# Fitting a minibinder to a Dermacoccus peptidase C39 protein

A tryptophan on a helix, with two phenylalanines and a strand nearby, marks this site on a peptidase C39 domain-containing protein from Dermacoccus. The sequence shown may be just one domain of that target.

Target: MTEPDQVQGADWEAWRTVGCGVEALHHVLTQADVDVNLNEVLRAALAADGYDDALGWRHRALVEVAAAHGVPGEIVSGLDVDTLTHNGGAVWLVSVTAPEQFACTHLVAPDSRDGRLDVFWPQVHPQFGGRFLADPRWFGPKMTGRGTQFEVSA

Starting minibinder, 82 residues: MRILDIIFHDGKLYLEGAEGQPDLARRIRREFEANKHNPIDTPIKIMREIVGDDLKNIKQAEIFIDEEDENKLVIRIEYYDN

Structure prediction before any mutation:
């Protein structure tokens, strides 16, 4: 029998073009060893009134979803790339500008290591696993200043 | 292991390691010409648009600015041809 994950493919397929917040949050939860699929995260985020046509994914709703799975997070304003590089033990969800890709801002999950950012960037081709290493001098100008810092156990 | 470098420098595109991938090289050049006034966003568009069946088993991708020339932006893709 087809698993709920394959039903997720149908639901996720309808949301994939605007699903950056869900995809990035799923990545965060996976880093925290939470066993959850994309469709489950999508449904929870929508149930939290998480998506707005003008604003995209509400950071508050994504934090609520993560907290419900035991992954606490705190929304940060004025977030810059220096803060990311100085907090390499934390897991982040970061708002970036990507106007040609989406109608609004885009959410990504950078992780700092060895002077580089290892960035999960939703909807970069699946062959990359959604990840690439990014020079902070390139990444910093893309940041909007909003993000969430999550506590993930080592 | 193989390396493809996609280099944006002073408004121009250079490709290193694309000799065995002529269709990929053509698509990268076309995408660059369509977006050359948007150099910060161009790496993401290229990575999104051209990776599909062109490169197998990508090990790592990196976007970096050259250590000695701040106007030189590089996408480096390491991959296996199997």

The binder meets target Trp138 and its surroundings mainly through its second helix and third strand. All structures and effects on binding here are computed predictions, not measurements. Each step mutates the running best, initially the starting design.

## Met47Gln and Arg48Leu

Problem: In which direction do these two helix mutations shift affinity for the target?

Solution: Downward; predicted affinity drops, and neither is kept. Leu48 gains packing on target Trp121 and Val124, where arginine only grazed the surface. Gln47 keeps methionine's contact with target Phe132 but loses Phe128, as do binder Val51 and Ile77. Uncovering that ring may cost more than the leucine gains.

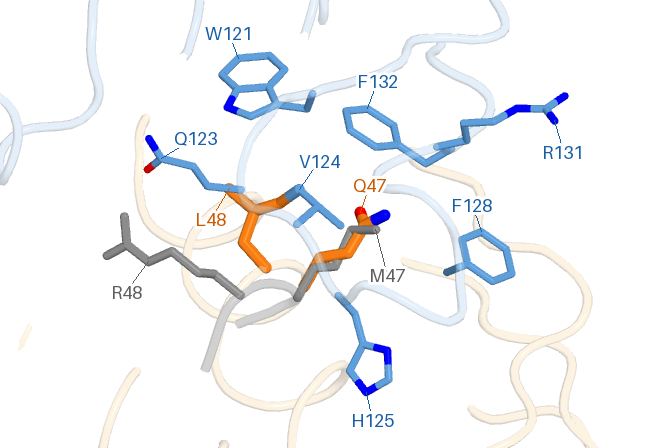
Met47Gln and Arg48Leu near target Trp121, Val124, Phe128 and Phe132, with old side chains gray, new ones orange and target residues blue. Dashes in these pictures mark polar contacts in a single prediction; the discussion ignores those that don't recur across predictions.

## Ile44Leu and Asp66Ser

Problem: With these mutations in the binder, would the complex be more or less stable?

Solution: About equally stable in the model, so the running best stays. On the helix, Leu44 rests against target Trp121, Phe132 and Trp138 just as its isomer did. Loop position 66 hardly reaches target Arg137 with either side chain.

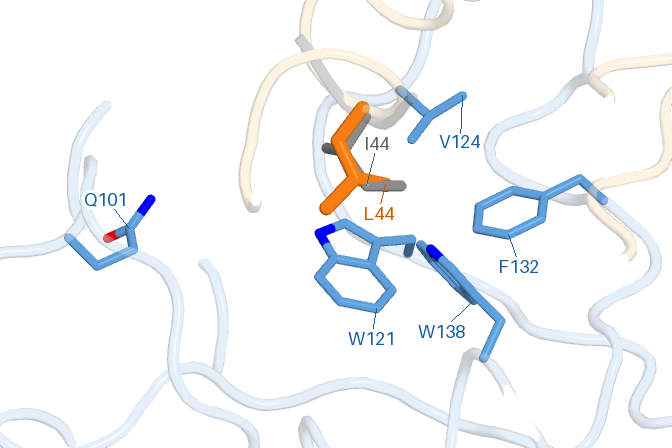
Ile44Leu beside target Trp121, Phe132 and Trp138.

## Met47Phe and Lys56Glu

Problem: How does this variant compare with the running best?

Solution: It is predicted to match it and is set aside. Phe47 preserves the helix's contacts with target Phe128 and Phe132, adding Val124 and a backbone hydrogen bond to His125, while binder Ile77 loses Phe128. The charge reversal at loop position 56 only skims target Gln127.

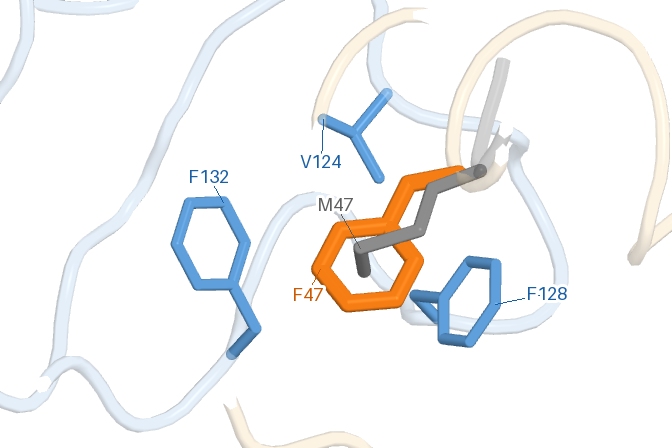
Met47Phe with target Val124, Phe128 and Phe132.

## Lys56Thr and Tyr80Glu

Problem: Do these loop mutations weaken or strengthen the association?

Solution: Neither, by prediction, and they are not retained. Position 56 stays at the fringe of target Gln127, and position 80 has no lasting target contact before or after. Binder Ile40 gains a backbone hydrogen bond to target Lys142, while binder Ile58 slips off Gln127.

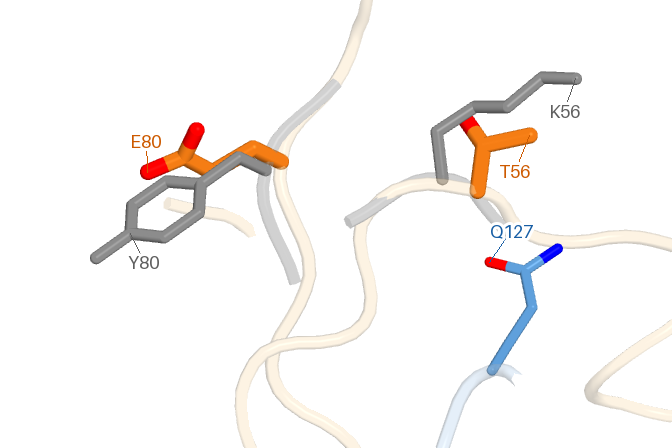
Lys56Thr and Tyr80Glu, shown with target Gln127.

## Ile63Tyr and Leu73Met

Problem: Predict which way these strand mutations move affinity.

Solution: Sharply downward, the model suggests, and both are rejected. Ile63 lies against target Phe132 and Trp138 while its backbone pairs with Leu133 and Asp135; Leu73, on the fourth strand, also meets Trp138. The variant cannot be placed reliably, so its contacts are unknown. A bulky tyrosine may disturb the strand pairing, though methionine could contribute.

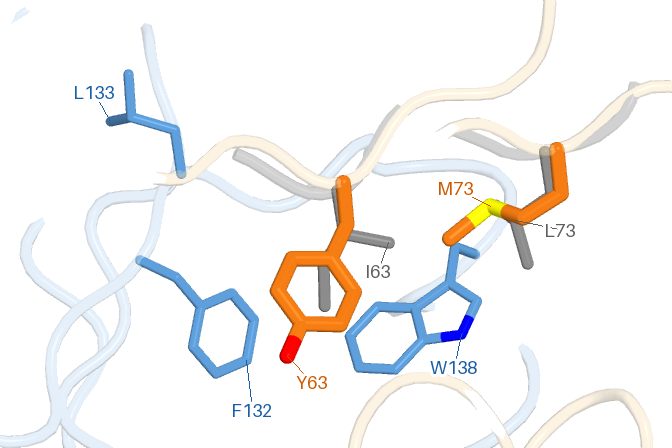
Ile63Tyr and Leu73Met near target Phe132, Leu133 and Trp138.

## Lys45Asn and Ala61Tyr

Problem: Would this pair make the complex more or less stable?

Solution: Computed stability is about the same, leaving the running best in place. On the helix, Asn45 reaches target Pro99, whereas lysine only brushed Glu100. On the strand, Tyr61 keeps alanine's contacts with target Phe128 and Leu133 and adds Phe132. Losses elsewhere, including binder Leu55's hydrogen bond to target Gln127, may offset the gains.

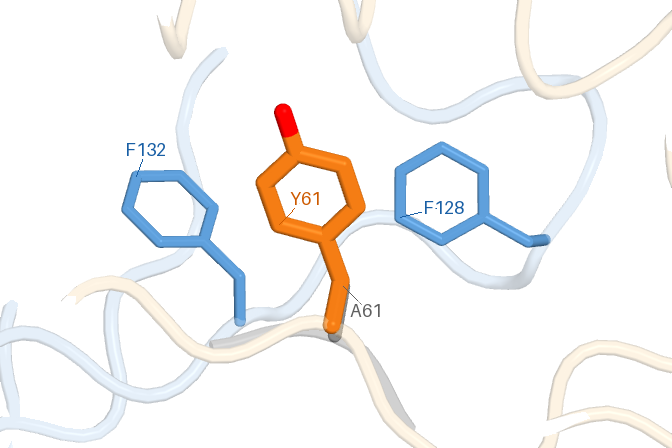
Ala61Tyr beside target Phe128 and Phe132.

## Leu55Pro and Ile65Gln

Problem: Evaluate this pair against the running best.

Solution: It is expected to underperform and is dropped. Proline, which has no backbone amide hydrogen and restricts loop shape, loses Leu55's backbone hydrogen bond to target Gln127. On the strand, Gln65 keeps the backbone bonds to target Asp135 and Arg137 but gives up isoleucine's nonpolar contact with Trp138. Either loss could matter.

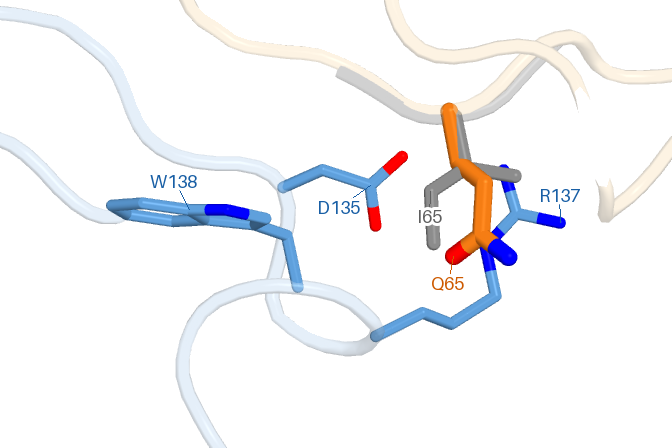
Ile65Gln with target Asp135, Arg137 and Trp138.

## Pro43Met and Phe64Leu

Problem: Does this variant weaken or strengthen the association?

Solution: It greatly weakens the predicted association and is discarded. Before and after, helix position 43 scarcely meets target Trp138, and strand position 64 scarcely meets Asp135, so direct contacts do not explain the result. Binder Asp41 loses its salt bridge to target Lys142 and binder Ile44 leaves Phe132, suggesting that the helix sits differently.

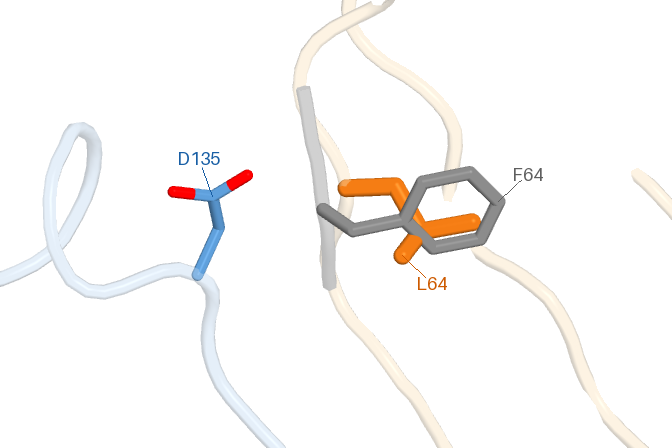
Phe64Leu near target Asp135.

## Pro43Ala and Glu62Tyr

Problem: In which direction does this pair shift affinity?

Solution: Downward in the prediction, so the running best stands. Ala43 loses proline's faint contact with target Trp138. On the strand, Tyr62 still leans on target Leu133 but, being neutral, cannot replace glutamate's salt bridge to Arg116. The missing charge is a plausible cause, although removing the proline may also hurt.

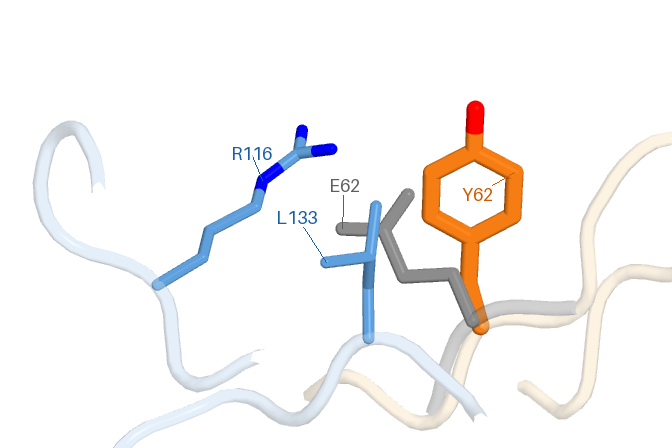
Glu62Tyr beside target Arg116 and Leu133.

## Lys45Phe and Asn57His

Problem: If these mutations went in, would the complex be more or less stable?

Solution: More stable, as modelled, and this variant becomes the running best. Where lysine barely reached target Glu100, Phe45 settles against Pro99, Gln101 and Phe102. In the loop, His57 loses asparagine's marginal contact with target Gln127. The ring's added packing is the likelier source of the gain, though neither mutation is tested alone.

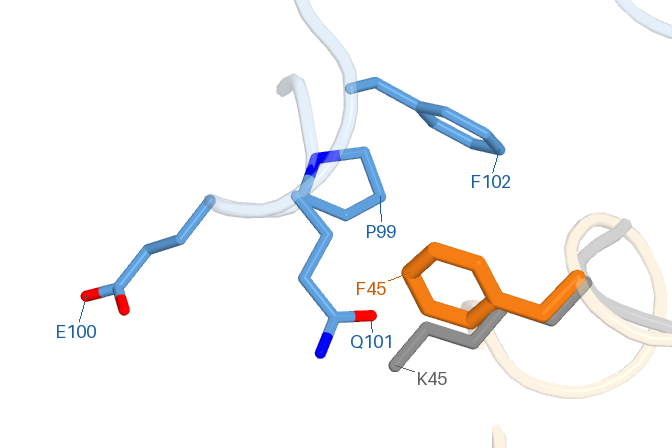
Lys45Phe with target Pro99, Glu100, Gln101 and Phe102.

## Glu62Gln and Ile63Phe

Problem: How does this pair of strand mutations fare against the running best?

Solution: It is predicted to fall far short and is not kept. Both positions retain their partners, and Glu62 has no salt bridge to lose in this running best. Elsewhere, binder Ile40, Met47 and Phe64 lose contacts with target Trp138, Val124 and Asp135, respectively. As with Ile63Tyr, a ring may be too bulky beside target Phe132 and Trp138, but a second mutation again clouds the inference.

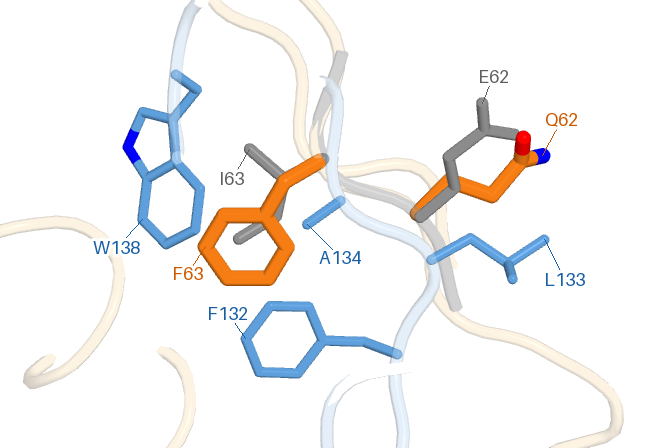
Glu62Gln and Ile63Phe near target Phe132, Leu133 and Trp138.

## Arg48Leu and Phe64Tyr

Problem: Is the association weakened or strengthened by this pair?

Solution: Strengthened, according to the model, and both mutations join the running best. The binder shifts on the target, and Leu48 trades arginine's contact with target Phe102 for Phe128 and Phe132, good partners for a nonpolar side chain. Binder Phe45 gains target Trp121 and Trp138, while binder Ile44 leaves Trp121 and Phe132. Tyr64 meets target Asp135 as phenylalanine did. Arg48Leu fared worse alongside Met47Gln, so its value probably depends on its neighbors.

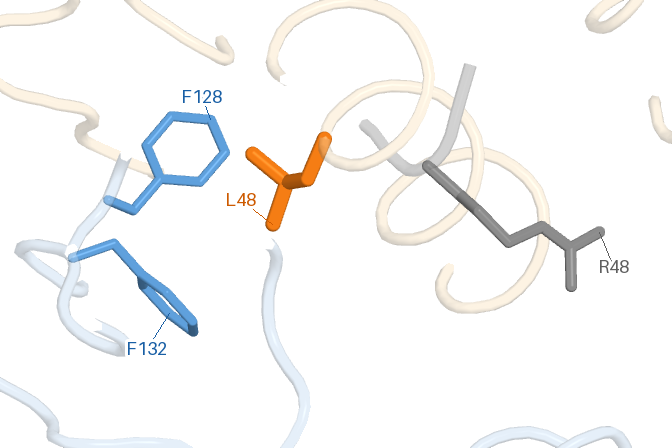
Arg48Leu by target Phe128 and Phe132, with the old binder laid onto the new pose.

## Ile58Val and Tyr64Phe

Problem: Predict the direction of the affinity change.

Solution: Neither direction; predicted affinity holds, as does the running best. In the loop, the smaller Val58 keeps isoleucine's contacts with target Gln127 and Phe128, and Phe64 still meets target Asp135. The tyrosine hydroxyl seems dispensable, which points toward Leu48 as the source of the previous step's gain.

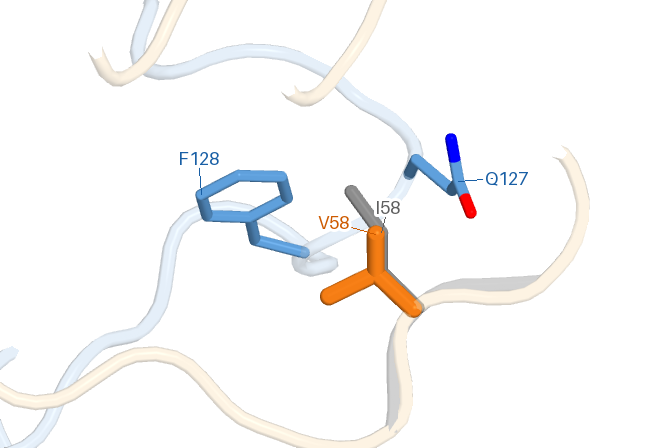
Ile58Val beside target Gln127 and Phe128.

## Phe45Tyr and Glu62Thr

Problem: Would the complex be more or less stable with this pair?

Solution: Less stable, by prediction, so neither is adopted. Phe45 now nestles among target Pro99, Trp121, Val124, Phe132 and Trp138, but Tyr45 keeps only Trp121, perhaps because its hydroxyl suits that nonpolar patch poorly. Thr62 retains target Leu133 but loses the Arg116 salt bridge, which is present in this running best. Both changes may contribute.

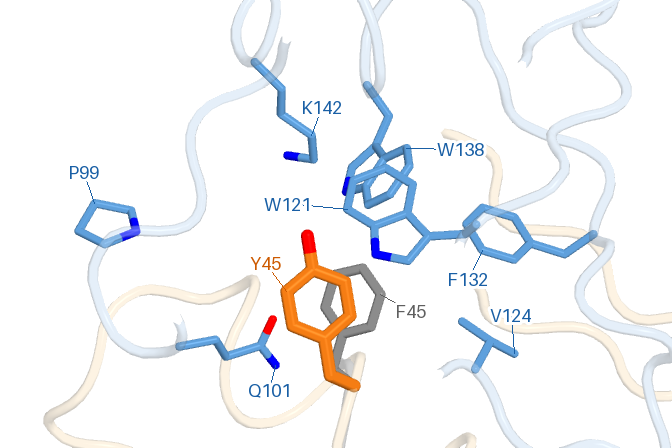
Phe45Tyr with target Pro99, Trp121, Val124, Phe132 and Trp138.

## Lys56Arg and Gln60Met

Problem: Evaluate these mutations relative to the running best.

Solution: The variant is expected to match it and is not carried forward. Arg56 loses lysine's backbone hydrogen bond to target Gln127, but binder His57 gains one, possibly compensating. On the strand, Met60 lies against target Leu133 as glutamine did.

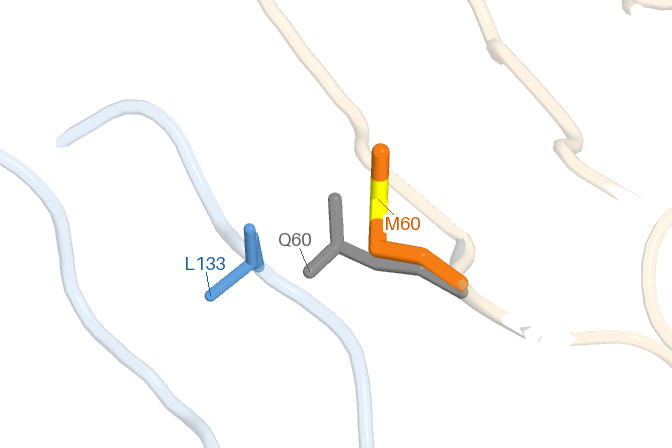
Gln60Met beside target Leu133.

## Lys56Thr and Ala61Val

Problem: Does this pair weaken or strengthen the association?

Solution: It does neither in the model, and the running best is unchanged. Val61 keeps alanine's contacts and adds target Phe132. Meanwhile, Thr56 loses the backbone bond to target Gln127 and binder Leu48 leaves Phe128, so gains and losses may cancel.

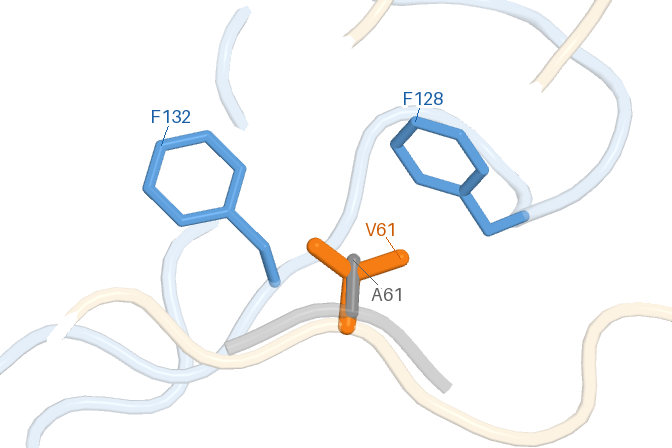
Ala61Val near target Phe128 and Phe132.

## What this target wants from a binder

The best design overall carries Lys45Phe, Arg48Leu, Asn57His and Phe64Tyr. It is predicted to bind better than the start, with a confidently modelled interface.

Final design: MRILDIIFHDGKLYLEGAEGQPDLARRIRREFEANKHNPIDTPIFIMLEIVGDDLKHIKQAEIYIDEEDENKLVIRIEYYDN

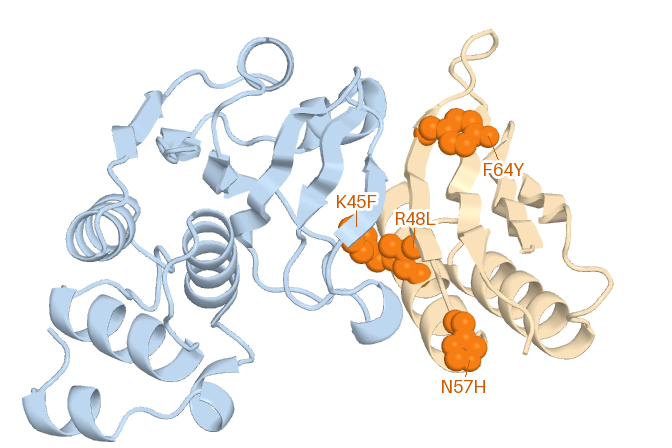
The final complex, with the target pale blue, the binder pale orange and side chains that differ from the start as orange spheres.

The predictions favor a nonpolar helix face against the target's aromatic residues: binder Phe45 among Trp121, Phe132 and Trp138, and binder Leu48 against Phe128 and Phe132. They also favor a strand whose backbone pairs with target Leu133 and Asp135, with aliphatic Ile63 and Ile65 covering Trp138. Around this core, binder Asp41 and Glu62 complement target Lys142 and Arg116, and the loop backbone holds target Gln127.

Binder positions 56 and 61 tolerate varied side chains, and 44, 58 and 60 accept similarly sized ones, without predicted gain. The predictions argue against rings at 63, more polar replacements for Phe45, Met47 or Ile65, proline at 55, leucine at 64, and removing Pro43 or Glu62. Each warning rests on paired mutations, so the blame on any single one remains uncertain.